Side-chain changes in a minibinder against a Mucilaginibacter DUF3347 protein

The target was a DUF3347 domain-containing protein from Mucilaginibacter.

Target sequence: MKKIVKSILFSISLFAAALAAKAQATPPTVLTSYYALKDALVADNSTEAQAKAKALLVALNNIPADQQKNWKSYTDKLQFDSRHISETTSIDHQREHFTSLSKNMLESIKALKLNTDPVYAQYCPMKKATWLSDSADIKNPYYGKQMLTCGKVTETLNR

Starting binder sequence: MNFYEEFKDMTEEDLEEAIEHLEEQLEVYEAAGGTPEQEKEIERIKIALRILYRLLEEVRAAQ

Here is the predicted structure of the unmutated complex.
Amino acid sequence: MKKIVKSILFSISLFAAALAAKAQATPPTVLTSYYALKDALVADNSTEAQAKAKALLVALNNIPADQQKNWKSYTDKLQFDSRHISETTSIDHQREHFTSLSKNMLESIKALKLNTDPVYAQYCPMKKATWLSDSADIKNPYYGKQMLTCGKVTETLNR
Amino acid sequence: MNFYEEFKDMTEEDLEEAIEHLEEQLEVYEAAGGTPEQEKEIERIKIALRILYRLLEEVRAAQ
């Protein structure tokens, strides 16, 4: 009985550890973290945008060492805007930096071929600004619910 | 939303592009009908268009 109970508890512990390791998400990729930030701005949620910008900074800092040389000029620009977004609760200031962040992210994706799934570059003429989405549906991060559907897909980046 | 402050420095070309886009968007939304949220967005589009039309007129008159 004690040996059977120890075996069951040991198996459950190994299973729980494996589930915890699988459930303990690897850090979000740069692009996944960017989309989470975009979604926070779509929702008019400056507090969540701060948190997602911090997650994006973590993803940028975790770029493997053997890739860092190719990334350096791109990561510096991405880090600059991500840091400023993370340091404020003013959604207007966050959106100002998100314009530049989105332009630099698009250039990074093209130069470094970051995406494995389609990326939709989207543009709003009223804002004169681009953003990127993992969906072709238009949800504007610069206006949020005020003008949620202002935009068009201007470019699709396939892999 | 302060559309006047946002649009006041747009060029004639920028104003024309924004108007064309919002007119197309408005046409789609009015054909669909909708929820109170969609009706609120329609009203904001109409407000933005009135400001854009006025600014375009002013820019053209200044030439």
């Amino acid at each position: 009985m004690k040996k059977i109970v120890k075996s069951i508890l040991f198996s459950i512990s190994l299973f729980a550890a494996a589930l915890a390791a699988k459930a303990q998400a690897t850090p979000p990729t740069v692009l996944t973290s960017y989309y989470a930030l975009k979604d926070a701005l779509v929702a008019d949620n400056s507090t969540e945008a701060q948190a997602k910008a911090k997650a994006l900074l973590v993803a940028l800092n975790n770029i493997p060492a053997d890739q860092q040389k190719n990334w350096k000029s791109y990561t510096d620009k991405l880090q600059f805007d991500s840091r400023h977004i993370s340091e404020t609760t003013s959604i207007d200031h966050q959106r100002e930096h998100f314009t530049s962040l989105s332009k630099n992210m698009l250039e990074s994706i093209k130069a470094l071929k970051l995406n494995t799934d389609p990326v939709y570059a989207q543009y709003c003429p009223m804002k004169k600004a681009t953003w990127l989405s993992d969906s072709a549906d238009i949800k504007n991060p610069y206006y949020g619910k005020q003008m949620l559907t202002c935009g068009k897909v201007t470019e699709t980046l396939n892999r | 939303m302060n559309f006047y402050e946002e649009f006041k420095d747009m060029t004639e070309e920028d104003l024309e592009e924004a108007i064309e886009h919002l007119e197309e968007q408005l046409e789609v939304y009015e054909a669909a009908g909708g929820t109170p949220e969609q009706e609120k967005e329609i009203e904001r589009i109409k407000i933005a268009l009135r400001i854009l039309y006025r600014l375009l007129e002013e820019v053209r008159a200044a030439q």

All structures and binding effects described here were model predictions, and experiments might show something different.

The first candidate, Q25R in the binder's second helix, showed a predicted gain in affinity for the target. Gln25 had formed hydrogen bonds with both the backbone and the side chain of target Thr149, whereas the arginine only grazed that residue. Binder Glu41 did gain packing against Thr149, but the contacts offered no clear reason why the exchange was favorable. Q25R was carried forward, and this design became the baseline, the best so far against which new candidates were compared.

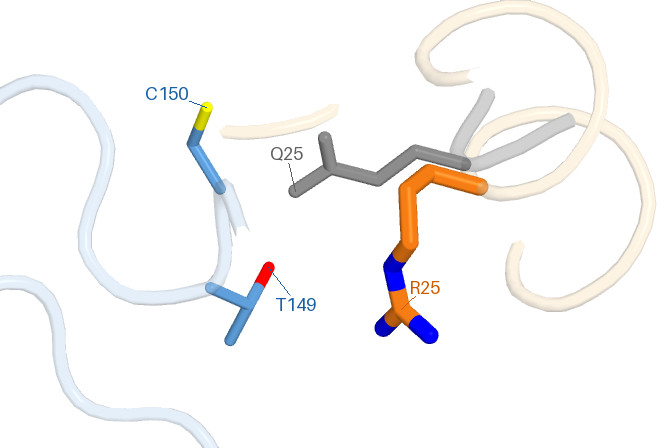
Q25R beside target Thr149 and Cys150, with the old side chain in gray, the new one in orange and the target's residues in blue. Each close-up shows one of several predicted models, with close polar atoms joined by dashes; only those that persist from model to model count as bonds in the text.

For R44H+A48I, both in the third helix, the model predicted essentially unaltered binding. Binder Arg44 had hydrogen-bonded to the backbone of target Lys145 and rested against Gln146; the histidine bonded to the Gln146 backbone instead. Binder Ala48 had scarcely reached target Met126, while the larger isoleucine packed against Met147. Elsewhere, binder Ala18 and Leu52 gained contact with target Met126, but binder Glu41 lost its packing and backbone hydrogen bond with target Thr149. The gains and losses may have canceled, and neither change was kept.

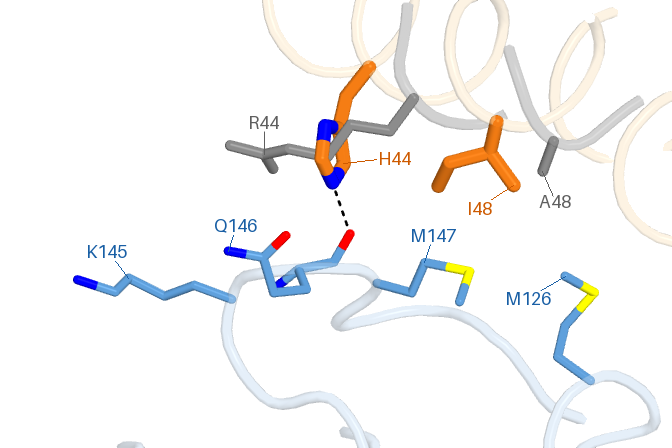
R44H+A48I with target Met126, Lys145, Gln146 and Met147.

Given D14L in the second helix, the model expected greatly diminished binding. Asp14 had lain against target Lys128 and formed a salt bridge with it. Leucine branches much as aspartate does but has no charge to offer a lysine, and the candidate could not be placed reliably on the target. The ion pair was therefore probably an important anchor.

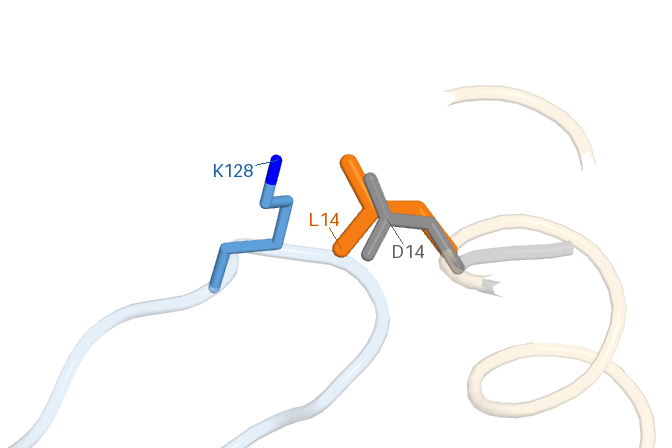
D14L, laid onto the baseline's pose, beside target Lys128.

Introduced into the baseline, E30Q produced no appreciable change in predicted binding. Neither glutamate nor glutamine at this second-helix position kept a steady contact with the target, which probably explained why removing the charge mattered so little. Binder Arg25 picked up a hydrogen bond to target Thr149 without evident benefit, and the baseline stayed as it was.

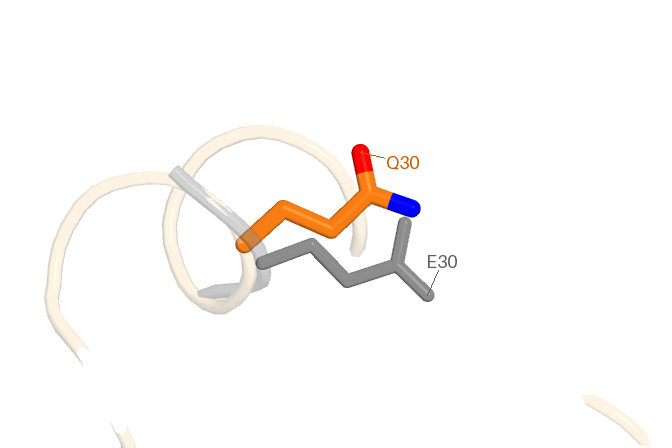
E30Q, with no target residue near enough to be drawn.

If E6F were made in the first helix, the model indicated, binding would be severely compromised. Glu6 had formed a salt bridge with target Lys127 and had both hydrogen-bonded to and packed against target Tyr143. A phenyl ring could in principle stack on a tyrosine, but it could replace neither polar interaction. That loss may be why no dependable bound arrangement emerged.

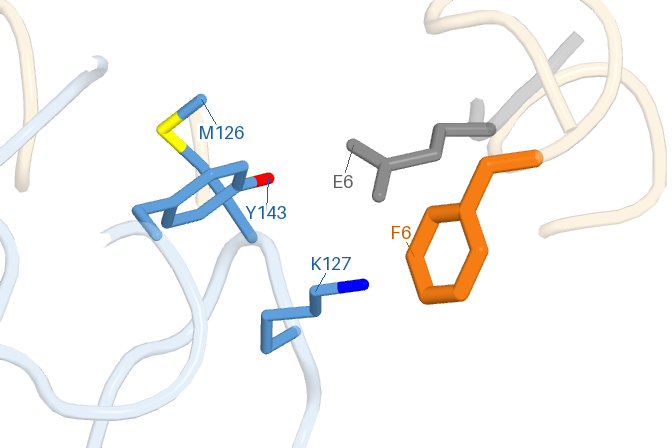
E6F, superimposed on the baseline's pose, with target Met126, Lys127 and Tyr143.

With E17K in place in the second helix, the binder was predicted to bind less well. Glu17 had packed against target Pro125, and the lysine candidate had no well-defined position on the target. That packing alone did not explain the result. Target Lys152 lay nearby, however, so reversing the charge may have turned an attraction into a repulsion.

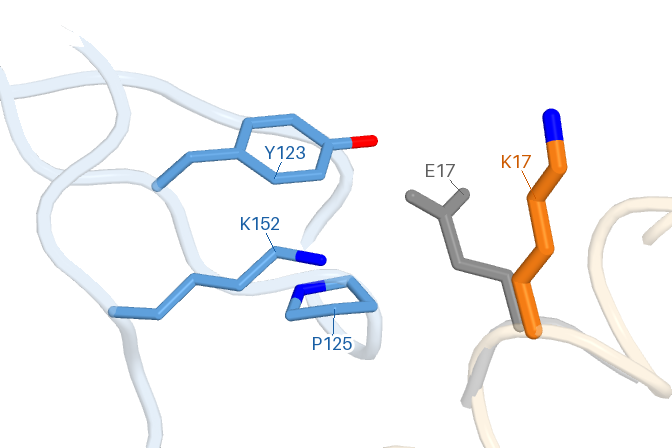
E17K, laid onto the baseline's pose, with target Tyr123, Pro125 and Lys152.

Candidate R25S, assessed against the target, showed a loss in computed affinity. Although binder Arg25 had only brushed target Thr149, shortening it to serine left the model unsure of the complex. Taken with the earlier advantage of arginine over glutamine, this suggested that length or positive charge was useful here in a way the direct contacts did not capture. Arg25 was retained.

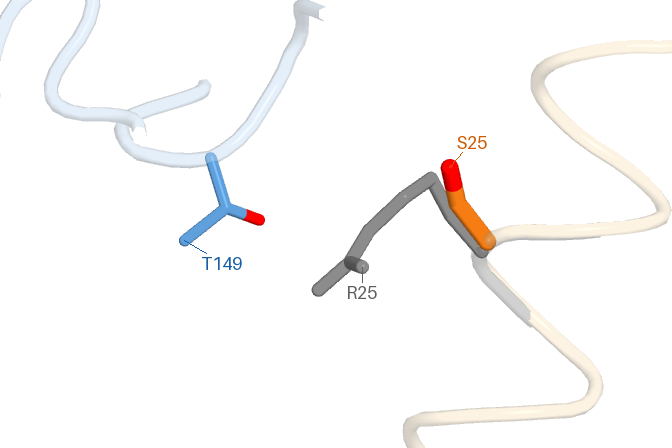
R25S, superimposed on the baseline's pose, beside target Thr149.

The prediction for E6G was heavily impaired binding. Glycine removed the side chain that had engaged target Lys127 and Tyr143, and no reliable complex was obtained. It may also have loosened the first helix, since glycine favors a flexible backbone. With both a large ring and the smallest residue faring badly, the simplest inference was that the position depended on the carboxylate.

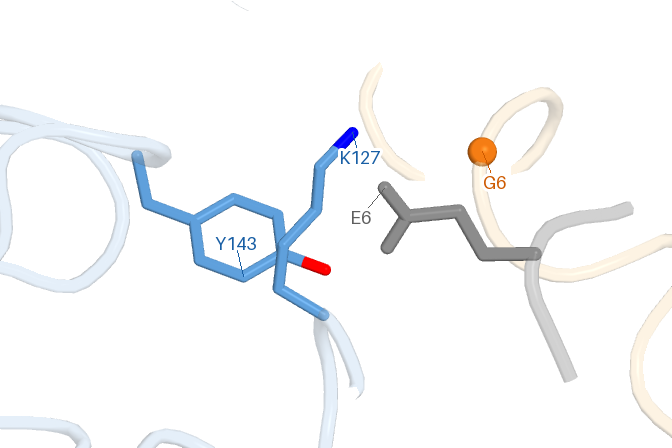
E6G with target Lys127 and Tyr143.

Given L22R in the second helix, binding was expected to fall sharply. Leu22 had made a nonpolar contact with target Met126, and the arginine candidate found no convincing way to sit on the target. Burying a guanidinium group against a methionine costs its hydration and supplies no countercharge, which, along with the extra length, probably accounted for the loss.

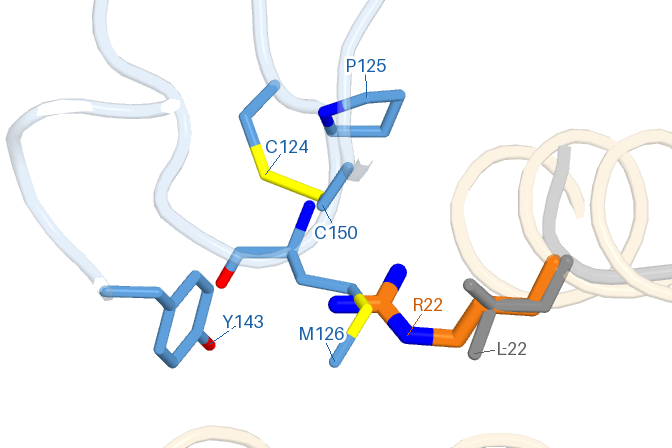
L22R, laid onto the baseline's pose, among target Cys124, Pro125, Met126, Tyr143 and Cys150.

Introduced into the baseline, M1Q+R44N produced a large gain in predicted binding. At the binder's N-terminus, Met1 had rested on target Tyr143, whereas Gln1 made only glancing contact with target Gln146. In the third helix, Asn44 kept the packing against Gln146 and bonded to its backbone, replacing the arginine's bond to the backbone of target Lys145. A short amide is well suited to pairing with the exposed main chain of a loop.

The rest of the interface shifted too. Binder Phe3 gained packing against target Gln146, and binder Ala18 and His21 against target Met126, while binder Tyr29 and Glu41 lost their packing against target Thr149. The binder may have settled more closely around Met126, but neither change was tried alone, so neither could take the credit. Histidine at position 44 had also bonded to the Gln146 backbone in a candidate that gained nothing. Both changes entered the baseline.

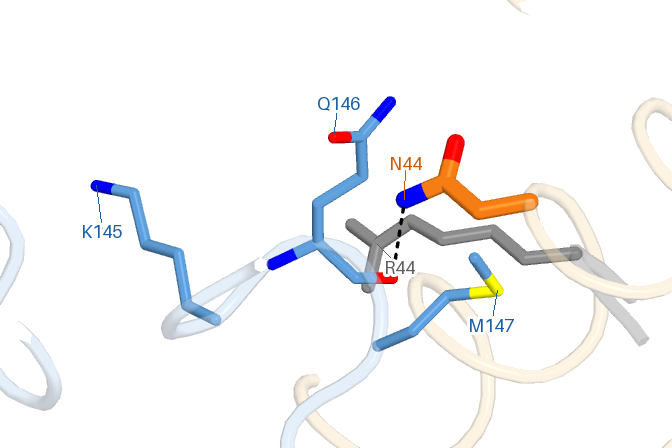
R44N with target Lys145, Gln146 and Met147.

If F7M+A18F were made, binding would be badly compromised according to the model. Phe7 in the first helix and Ala18 in the second had both packed against target Met126, and the double change left no trustworthy bound structure. It removed a ring from one position and added one where only a methyl group had been. Lost packing, crowding or both could have been responsible.

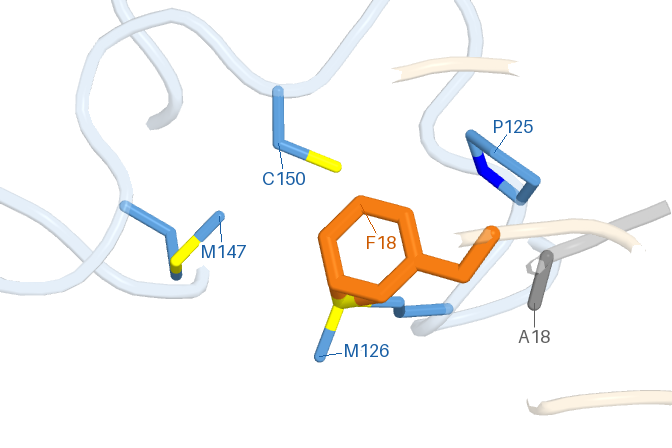
A18F with target Pro125, Met126, Met147 and Cys150.

With F7L in place, the binder was predicted to bind far more weakly. Leucine preserved the hydrophobic character of binder Phe7, yet the model could no longer settle on a binding mode. Methionine side chains pack favorably against aromatic rings, so target Met126 may have needed the broad, flat surface that leucine lacks.

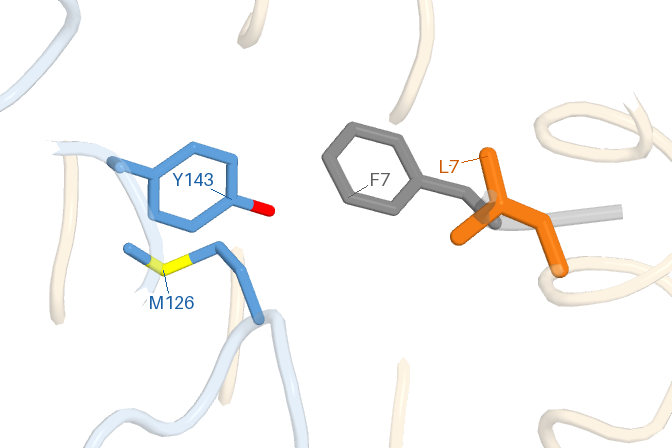
F7L, superimposed on the baseline's pose, with target Met126 and Tyr143.

Candidate F7V showed a large loss in modeled affinity. The ring that had met target Met126 was again gone, and the binder's placement was again uncertain. Valine is shorter than leucine and less comfortable in a helix, so it was unlikely to fill the space left by phenylalanine.

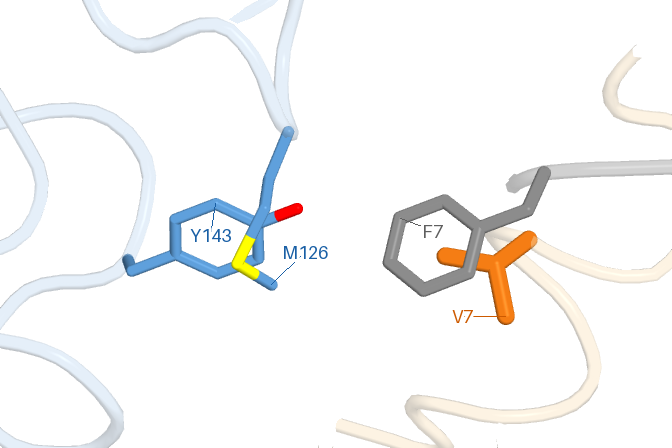
F7V with target Met126 and Tyr143.

For F7M alone, the model returned severely impaired binding. Even a long, flexible nonpolar side chain did not stand in for the ring against target Met126, and no reliable complex resulted. This change was thus enough to produce a loss like that of F7M+A18F, leaving the effect of A18F unknown. The leucine, valine and methionine candidates together pointed to a need for phenylalanine's size or aromatic shape.

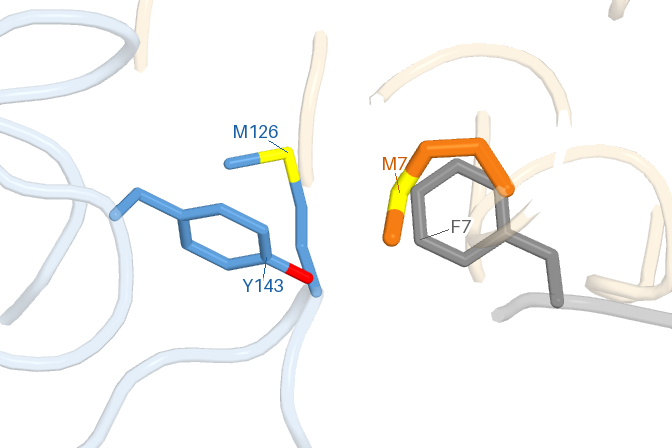
F7M with target Met126 and Tyr143.

Given M10W+I45Y, the model expected much diminished binding. Met10, in the loop after the binder's first helix, had lightly touched target Pro125 and Met126, while Ile45 in the third helix had packed against target Met147 and Cys150. With large aromatic residues at both positions, the candidate could not be placed with any certainty. Overfilling of the interface was a reasonable explanation, though the fault could not be assigned to either change.

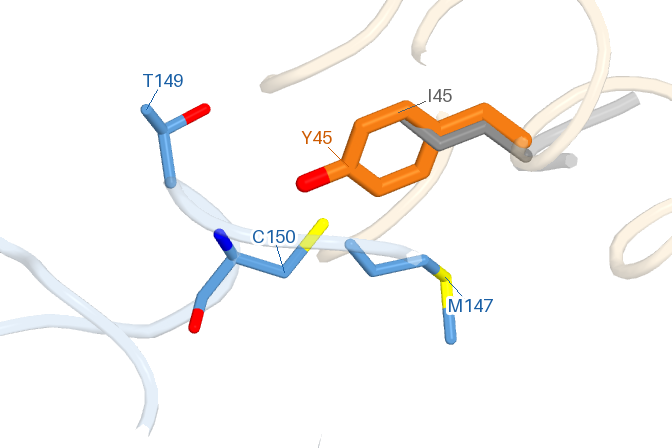
I45Y, laid onto the baseline's pose, with target Met147, Thr149 and Cys150.

Introduced into the baseline's second helix, Y29L produced a gain in predicted binding. Tyr29 had hydrogen-bonded to target Thr149, which the leucine hardly reached. Its neighbors gained contacts, however: binder Arg25 now packed against target Thr149 and Cys150, and binder Glu41 regained its packing against Thr149. The smaller, helix-favoring leucine may have given them room, to an extent that outweighed the lost hydrogen bond. Y29L was carried forward.

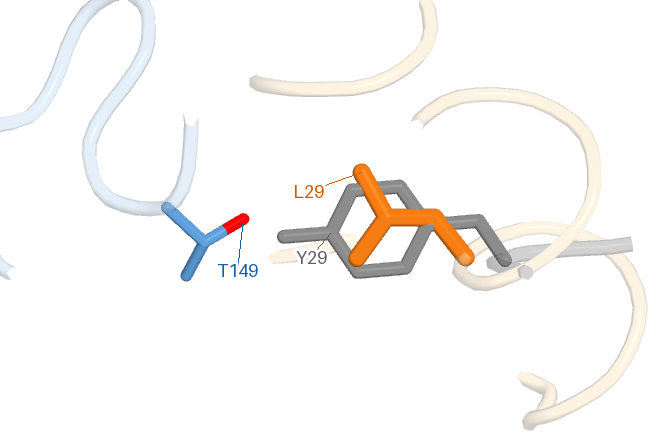
Y29L beside target Thr149.

If F3I were made in the first helix, the model suggested, binding would be compromised. Phe3 had packed against target Gln146 and Met147, whereas isoleucine only skimmed Gln146 and lost Met147. The shorter, branched side chain apparently could not cover the same stretch of loop, and Phe3 was retained.

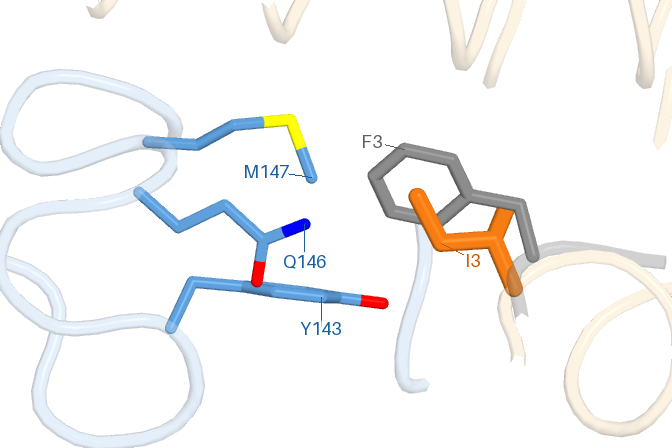
F3I with target Tyr143, Gln146 and Met147.

With L22Y in place, the binder was expected to bind much worse. In this baseline, Leu22 lay against target Met126 and Cys150, and tyrosine there gave no credible bound arrangement. Like the arginine tried earlier, it is both larger and more polar than leucine, consistent with a snug, nonpolar site.

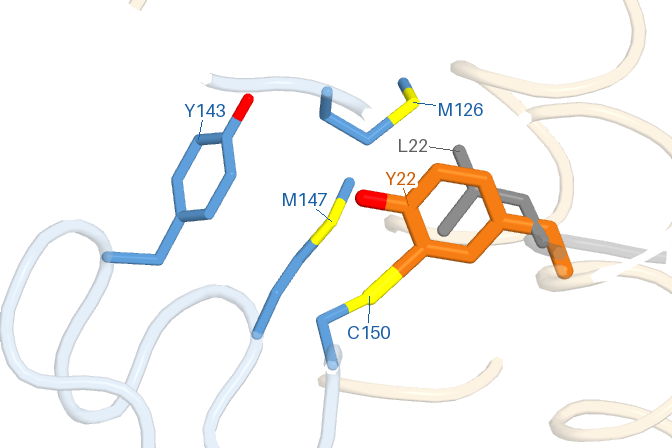
L22Y with target Met126, Tyr143, Met147 and Cys150.

Candidate E41H, in the third helix, showed a large loss in predicted affinity. Glu41 had packed along target Met147, Leu148 and Thr149, hydrogen-bonding to the backbones of the latter two and to the threonine side chain. Histidine kept the packing and the bond to Leu148 but lost the bonds to Thr149. Binder His21 also lost its packing against target Cys150, as did binder Arg25 against Thr149. A carboxylate can accept hydrogen bonds from several neighboring donors at once, an arrangement that the imidazole ring probably could not reproduce. The change was not kept.

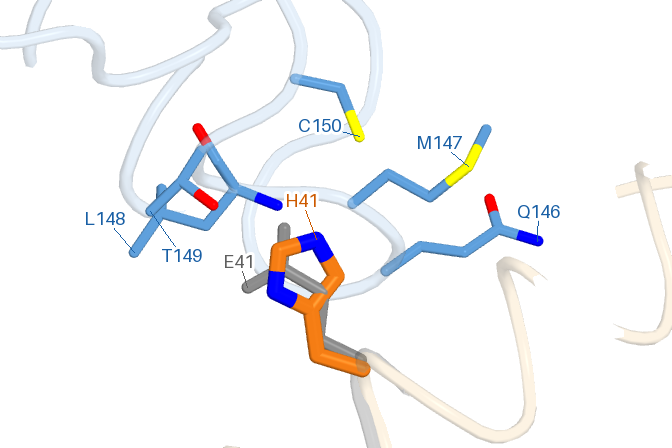
E41H with target Gln146, Met147, Leu148, Thr149 and Cys150.

The best design overall carried M1Q+Q25R+Y29L+R44N. It was predicted to bind far better than the starting binder, and its interface was modeled with confidence.

Final binder sequence: QNFYEEFKDMTEEDLEEAIEHLEERLEVLEAAGGTPEQEKEIENIKIALRILYRLLEEVRAAQ

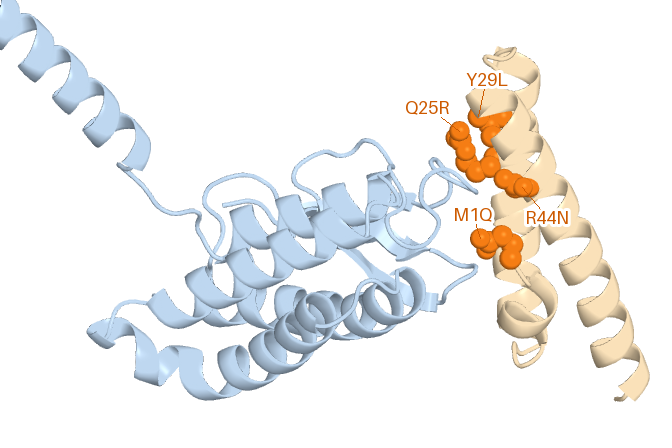
The whole final complex, with the target in pale blue, the binder in pale orange and the side chains that differ from the start as orange spheres.

The predictions favored a binder that met the target's loop residues Met126, Met147 and Cys150 with closely fitted nonpolar side chains. On the binder, this meant phenylalanine at position 7 and, less acutely, at position 3, along with leucine at position 22. Binder Ala18, Ile45 and His21 completed the packing, with the histidine also hydrogen-bonding to the backbone of target Gly151, although none of these three was changed on its own.

Around that center, the predictions favored acidic side chains. Binder Glu6 paired with target Lys127 and Tyr143, binder Asp14 with target Lys128, and binder Glu17, in the final model, with target Lys152. Binder Glu41 held the target's loop at Leu148 and Thr149 through hydrogen bonds. Arginine at binder position 25 and leucine at 29 were preferred near target Thr149, and binder Asn44 and Gln1 were favored as a pair. The changes to avoid, on these predictions, were removing or reversing the interface's negative charges, trading either phenylalanine for an aliphatic residue, shortening Arg25 to serine, and putting a bulky or charged side chain at position 22.